# Mutating a minibinder against a DUF1572 family protein

The target was a DUF1572 family protein from Planctomycetia.

Target sequence: MTIGNLTAIDVTVDVLRNAELVFDHCLEKISHCLNQLADEQVWWRPHEEQNSIGNLLLHLTGNVQQWIVAGLGSVTDVRDRPSEFSTRGPISSDELQKDLRKTVEQAKNILHSASPESMAKTYRIQGFEVSGWCALFDCIPHFKGHTQEIICLTRMQLRQNYQFHWQPQTPEQGAPVDP

Starting minibinder: SDDETMKNMDKTKKAITKKVKKAIKEIKAIDLDEYSKDEIRDLRDDFKELAEFYEPFYDFFKAADNPSEELLDTLEELIALLYDMYDAAKKKLK

Every structure and binding outcome here was computed, not measured.

## 1. V20→A

The first mutation shortened V20, a residue in the binder's first helix that rested against the target's F137.

The mutant ranked far better than the starting design and became the baseline for further mutations. A20 only grazed F137, so the gain did not come from more contact at this position. Valine's branched side chain may have crowded the ring, and alanine, which also suits a helix better, may have let the surrounding residues settle.

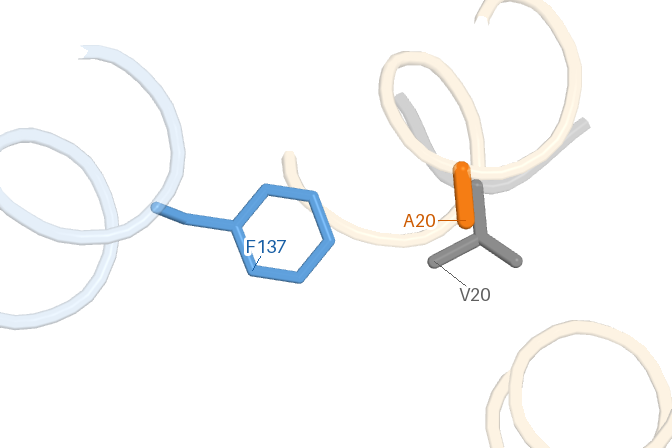
V20→A beside the target's F137, with the old side chain in gray, the new one in orange and the target in blue. Each close-up shows one of several predicted models, with close polar atoms joined by dashes; the description keeps to bonds found in a majority of the models.

## 2. S36→N

S36 lay in a binder loop and made only glancing contact with the target's R155.

With asparagine there, the design scored about level with the baseline, and the mutation was not kept. N36 brushed R155 just as lightly, while the binder's R41 lost contact with the target's W166. Exchanging small polar residues at the edge of the interface seemed to matter little.

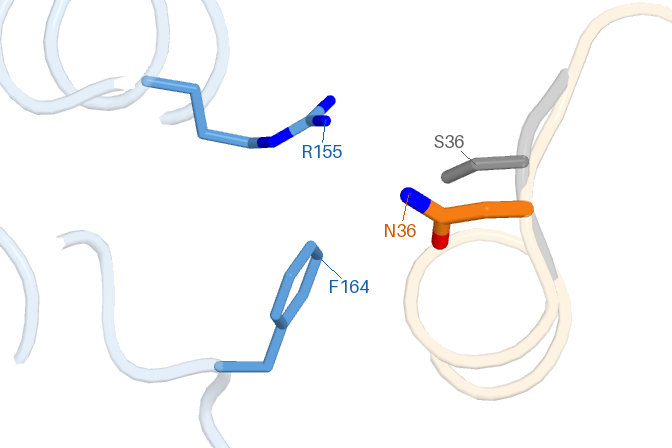
S36→N near the target's R155 and F164.

## 3. N8→Q/A20→R/L50→F

Three binder side chains grew at once. In the first helix, N8 hydrogen-bonded to the target's T122 and A20 sat just within reach of its F137. In the second, L50 leaned on the target's K144.

The predicted effect was strongly negative, and the baseline stood. The mutant could not be placed reliably on the target, so its contacts were unknown. A long, charged arginine is a plausible culprit at a position where shrinking valine had helped, but the other two mutations could also have been responsible.

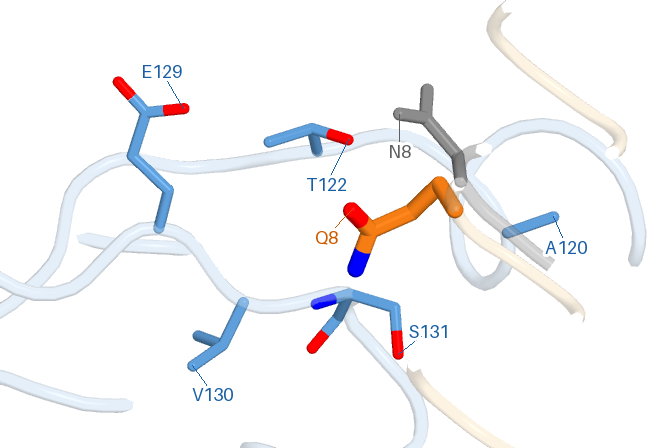
N8→Q with the target's A120, T122, E129, V130 and S131.

## 4. I16→G

In the binder's first helix, I16 nestled against the target's W133, C134 and F137. Glycine removed its side chain altogether.

This mutant was far inferior by the score and was discarded. No trustworthy binding arrangement emerged for it. Glycine probably left a hollow over a hydrophobic patch of the target, and its flexibility may also have weakened the helix. As a lone mutation, it gave direct evidence that position 16 mattered to the prediction.

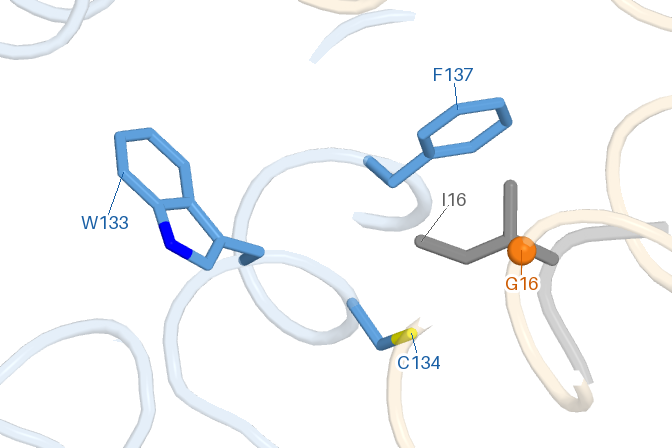
I16→G facing the target's W133, C134 and F137.

## 5. I16→M/D42→F/D46→E

The binder's I16, lying against the target's W133, C134 and F137, was changed along with two aspartates in the second helix. D42 skimmed the target's K29, Q148 and I151. D46 formed salt bridges with K29 and K144, rested against K144 and hydrogen-bonded to Q148.

The combination ranked about the same as the baseline and was not adopted. M16 covered the same patch as isoleucine, and F42 made fuller contact with K29, Q148 and I151. E46 kept both salt bridges but lost the aspartate's other contacts. Elsewhere, the binder's F61 reached the target's W133, and its F53 left the target's N18. Preserving hydrophobic bulk at 16 and negative charge at 46 probably made those swaps tolerable, though gains and losses could have cancelled.

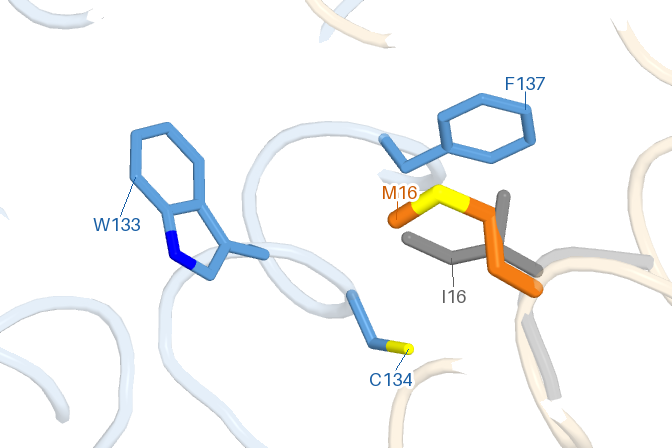
I16→M facing the target's W133, C134 and F137.

## 6. A23→F/E34→F/P56→R

Neither A23, in the binder's first helix, nor E34, in a loop, had any lasting contact with the target. P56, in the second helix, sat against the target's D14 and V15.

The mutant scored plainly above the baseline and replaced it, so all three mutations were carried forward with A20. F23 reached the target's P141, while F34 remained out of contact. R56 kept the proline's partners, added N18 and formed a salt bridge with D14. Farther away, the binder's M9 gained the target's W133, and D42 engaged Q148 and took over the salt bridge to R155 from the binder's E39. The contact between the binder's R41 and the target's W166 disappeared.

An aromatic ring sits well against proline, and arginine complements an acidic neighbor. Removing a proline may also have steadied the binder's helix. Any of these could have contributed, since none of the mutations was tried alone.

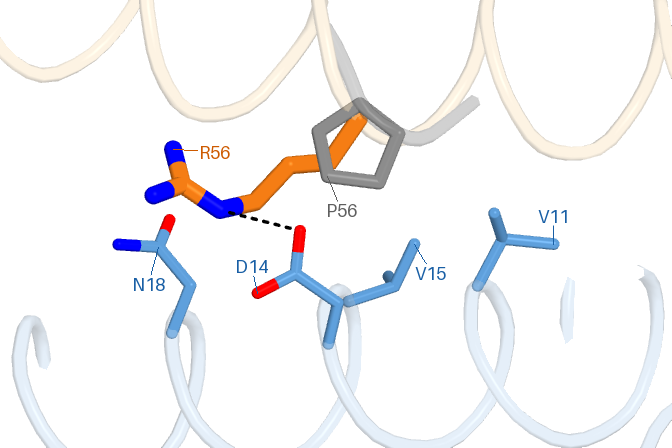
P56→R with the target's V11, D14, V15 and N18.

## 7. N8→Y/T12→Y/F53→H

In the binder's first helix, N8 hydrogen-bonded to the target's T122, while T12 hydrogen-bonded to S131 and lay against both S131 and W133. F53, in the second helix, contacted the target's A19 and I140.

The result ranked far worse than the baseline and was dropped. Y8 touched T122 and Y12 spread over S131, W133 and C134, but both hydrogen bonds were gone. H53 held only I140. The binder's M9 also lost the target's A120 and W133, and D42 lost Q148, although L75 picked up F137. The tyrosines may have been too large for sites suited to short polar residues, and histidine may have been too polar for its hydrophobic surroundings.

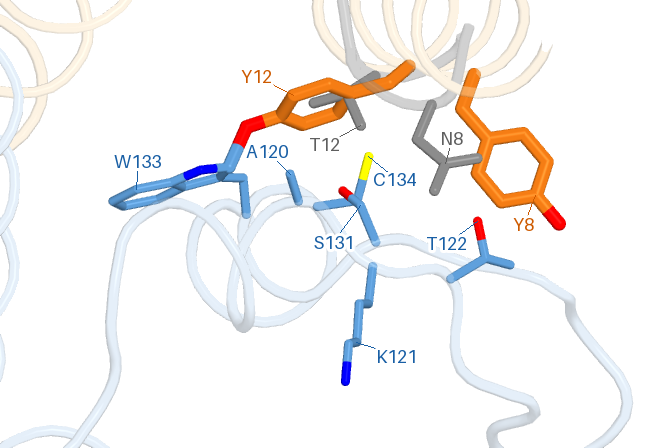
T12→Y and N8→Y with the target's A120, K121, T122, S131, W133 and C134.

## 8. D42→N/R44→G/F61→M

All three positions belonged to the binder's second helix. D42 touched the target's Q148 and paired with its R155, R44 had no persistent partner on the target, and F61 lay against the target's W133.

By the score, the mutant was plainly inferior, and it was set aside. The uncharged N42 lost the salt bridge and only brushed Q148 and I151. Neither G44 nor M61 held a target contact. The binder's D38 paired with R155 instead and D46 engaged Q148, but T12 lost the target's W133 and F57 lost its L136. Thinner coverage of the hydrophobic patch, a helix loosened by glycine and the altered charge pairing were all possible causes.

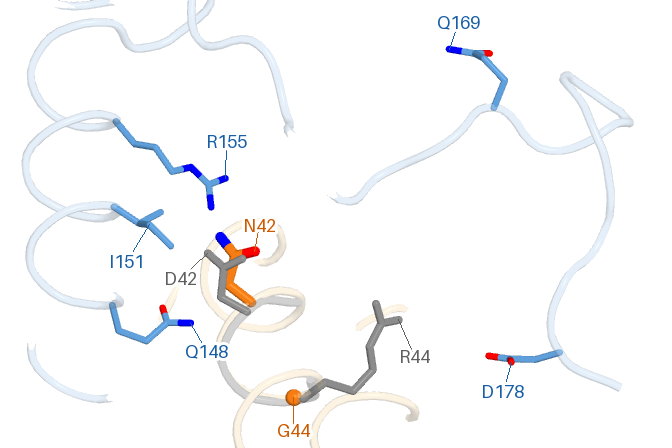
D42→N and R44→G with the target's Q148, I151, R155, Q169 and D178.

## 9. F57→L

F57, in the binder's second helix, spanned the target's V15, W133, L136 and F137. Leucine offered a smaller side chain that was still hydrophobic.

The design scored far below the baseline, so phenylalanine stayed. L57 retained W133 and F137 but no longer reached V15 or L136. The losses spread along the binder's helix: D42 left the target's Q148, F53 left its A19, and Y54 lost a hydrogen bond to the backbone of F137. Hydrophobicity alone was apparently insufficient, and a broad ring seemed necessary to fill the site and seat the helix.

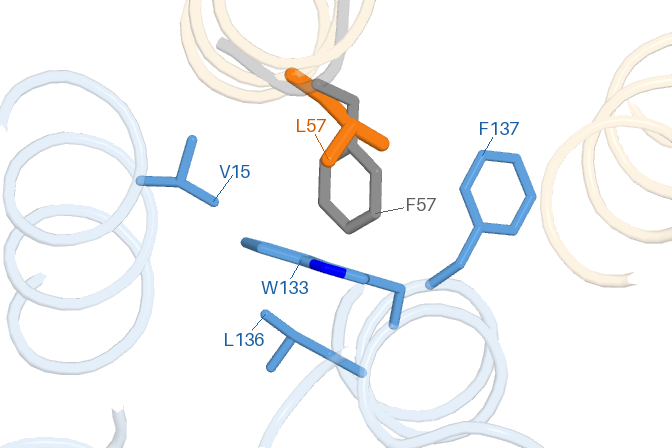
F57→L among the target's V15, W133, L136 and F137.

## 10. S36→N

This loop mutation was tried again on the current baseline, where the binder's S36 had no regular contact with the target.

The predicted effect was essentially neutral, and serine was retained. N36 also stayed clear of the target. The binder's R41 regained the target's W166, a contact that had now come and gone without moving the ranking appreciably, suggesting that it counted for little.

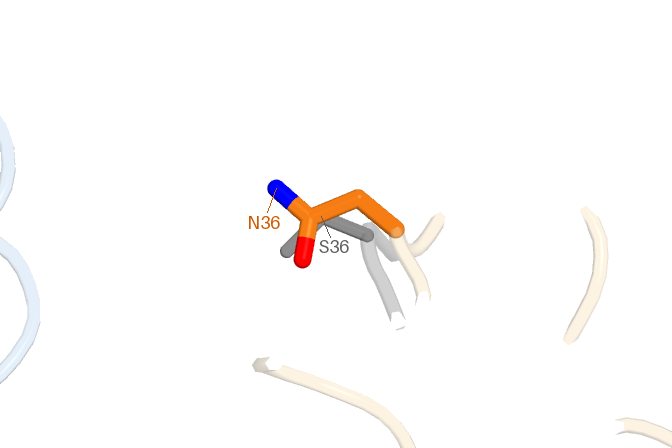
S36→N, with no target residue close enough to be drawn.

## 11. D42→Q/E49→N/Y54→E

These mutations ran along the binder's second helix. D42 met the target's Q148 and formed a salt bridge with R155. E49 lay against V22 and K144, hydrogen-bonded to H25 and formed a salt bridge with K144. Y54 covered the target's F137 and P141 and hydrogen-bonded to the backbone of F137.

Together they had a large negative predicted effect and were rejected. Q42 contacted only I151, N49 scarcely reached K144, and E54 touched F137 without the hydrogen bond or the P141 contact. The mutant had given up charge pairs with basic target residues while placing an acid against a hydrophobic surface. Both changes probably hurt, but their shares could not be separated.

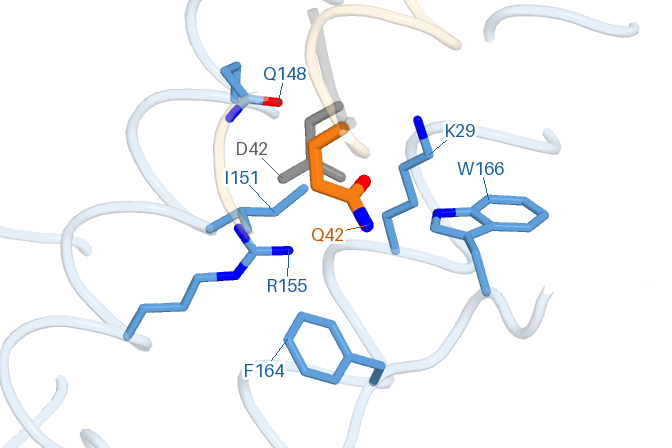
D42→Q with the target's K29, Q148, I151, R155, F164 and W166.

## 12. A15→V

A15, in the binder's first helix, was in marginal contact with the target's C134.

Valine ranked neither appreciably better nor worse, and the baseline was unchanged. V15 of the binder pressed more fully against C134, but its K19 lost that same residue. The binder's K11 also gained a hydrogen bond to the backbone of the target's E129. The extra bulk seemed mainly to redistribute contact.

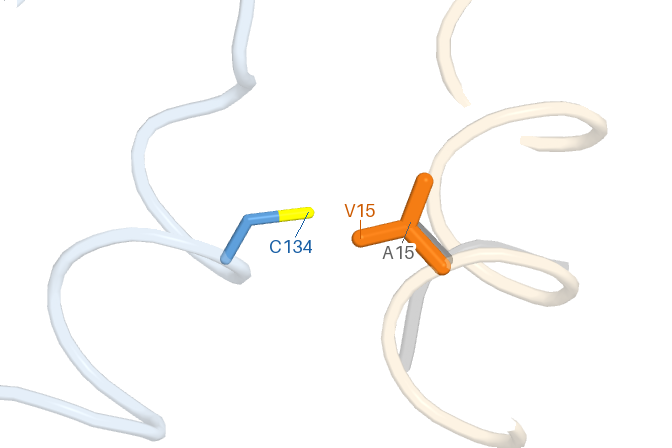
A15→V next to the target's C134.

## 13. F57→W

The binder's F57, set among the target's V15, W133, L136 and F137, was exchanged for a larger aromatic residue.

This mutant scored on a par with the baseline and was not carried forward. W57 kept all of phenylalanine's partners. The binder's F53 gained the target's P141 and F60 gained its V15, while T12 and I16 lost W133 and K19 lost C134. Taken with the leucine result, this suggested that the site needed a large ring, but that extra size merely traded away neighboring contacts.

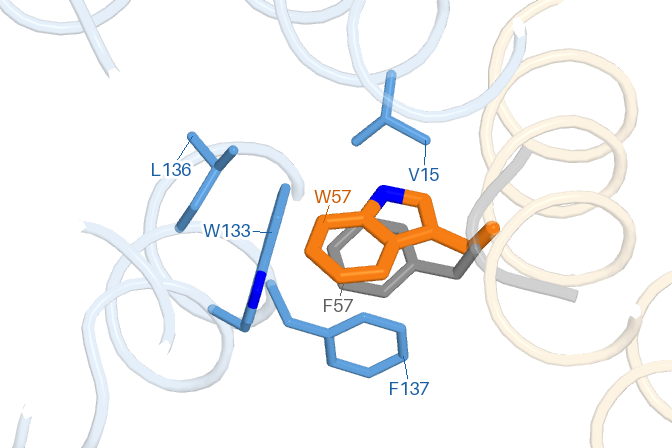
F57→W among the target's V15, W133, L136 and F137.

## 14. T12→P/K48→R/F53→K

The binder's T12 hydrogen-bonded to the target's S131 and rested against S131 and W133. In the second helix, K48 had no stable target contact, and F53 lay against the target's A19 and I140.

The mutant fell far below the baseline in score and was abandoned. Its position on the target was too uncertain for contacts to be read. Proline could have distorted the first helix while removing the threonine's hydroxyl, and lysine would have brought a charge into a hydrophobic site. The conservative change at 48 seemed the least likely cause, though nothing isolated it.

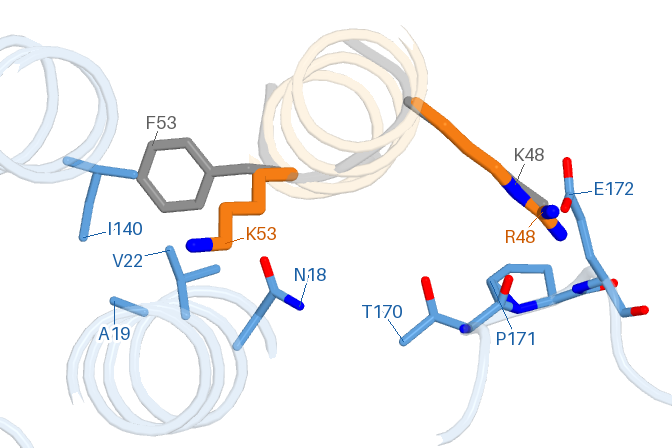
F53→K and K48→R, with the mutant laid onto the earlier design's pose, near the target's N18, A19, V22, I140, T170, P171 and E172.

## 15. D38→E

D38, near the start of the binder's second helix, met the target's R155 through a backbone hydrogen bond.

Lengthening it to glutamate left the ranking about where it was, so aspartate remained. E38 preserved the hydrogen bond and added contact with the target's F164. A backbone bond depends little on side-chain length, and the new peripheral contact apparently added little.

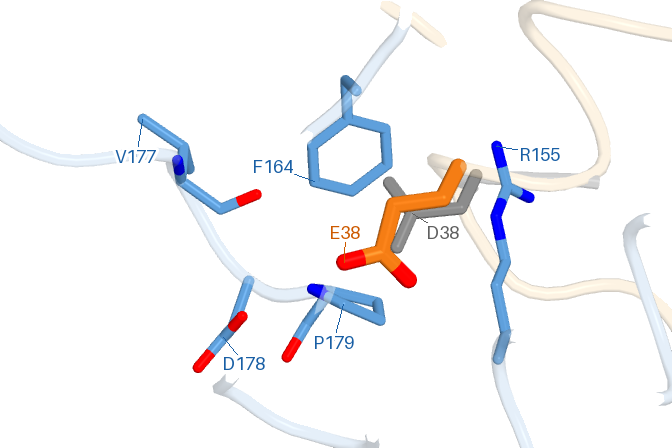
D38→E with the target's R155, F164, V177, D178 and P179.

## The overall best design

The best design was the sixth mutant, which carried V20→A/A23→F/E34→F/P56→R. It ranked far better than the starting minibinder, and its interface was predicted with confidence.

Final sequence: SDDETMKNMDKTKKAITKKAKKFIKEIKAIDLDFYSKDEIRDLRDDFKELAEFYERFYDFFKAADNPSEELLDTLEELIALLYDMYDAAKKKLK

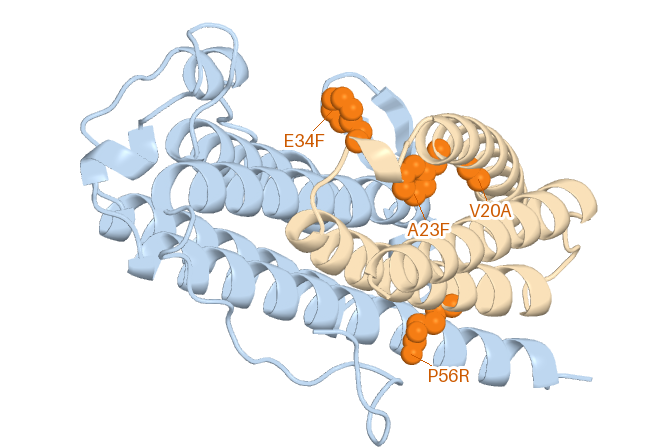
The whole final complex, with the target in pale blue, the binder in pale orange and the side chains that differ from the start as orange spheres.

## What the target wants from a binder

The predictions favored thorough hydrophobic coverage of the target's W133 and F137 and their neighbors. Single mutations gave the firmest evidence: binder position 57 needed a large aromatic ring, phenylalanine or tryptophan, and position 20 did much better with alanine than valine. Position 16 needed a side chain, with isoleucine working and methionine apparently tolerated. In the final model, the binder's M9, F23, L50, F53, Y54, F60 and F61 extended this nonpolar surface.

Around it, the favored design matched the target's polar groups, although the evidence here came from modelled contacts and combined mutations. The binder's short N8 and T12 hydrogen-bonded to the target's T122 and S131. Acidic binder residues at 42, 46 and 49 faced the target's R155, K29 and K144, with 42 the least certain, since a mutant with phenylalanine there had held level. The binder's basic K19 and R56 paired with the target's D138 and D14.

The predictions argued against glycine at 16 and leucine at 57. More tentatively, they disfavored glycine or proline within the binding helices, bulky residues at 8, 12 and 20, polar or charged replacements at 53 and 54, and loss of the acid at 49. Small changes at binder positions 15, 36 and 38 brought no clear gain in predicted binding, even when they added a contact.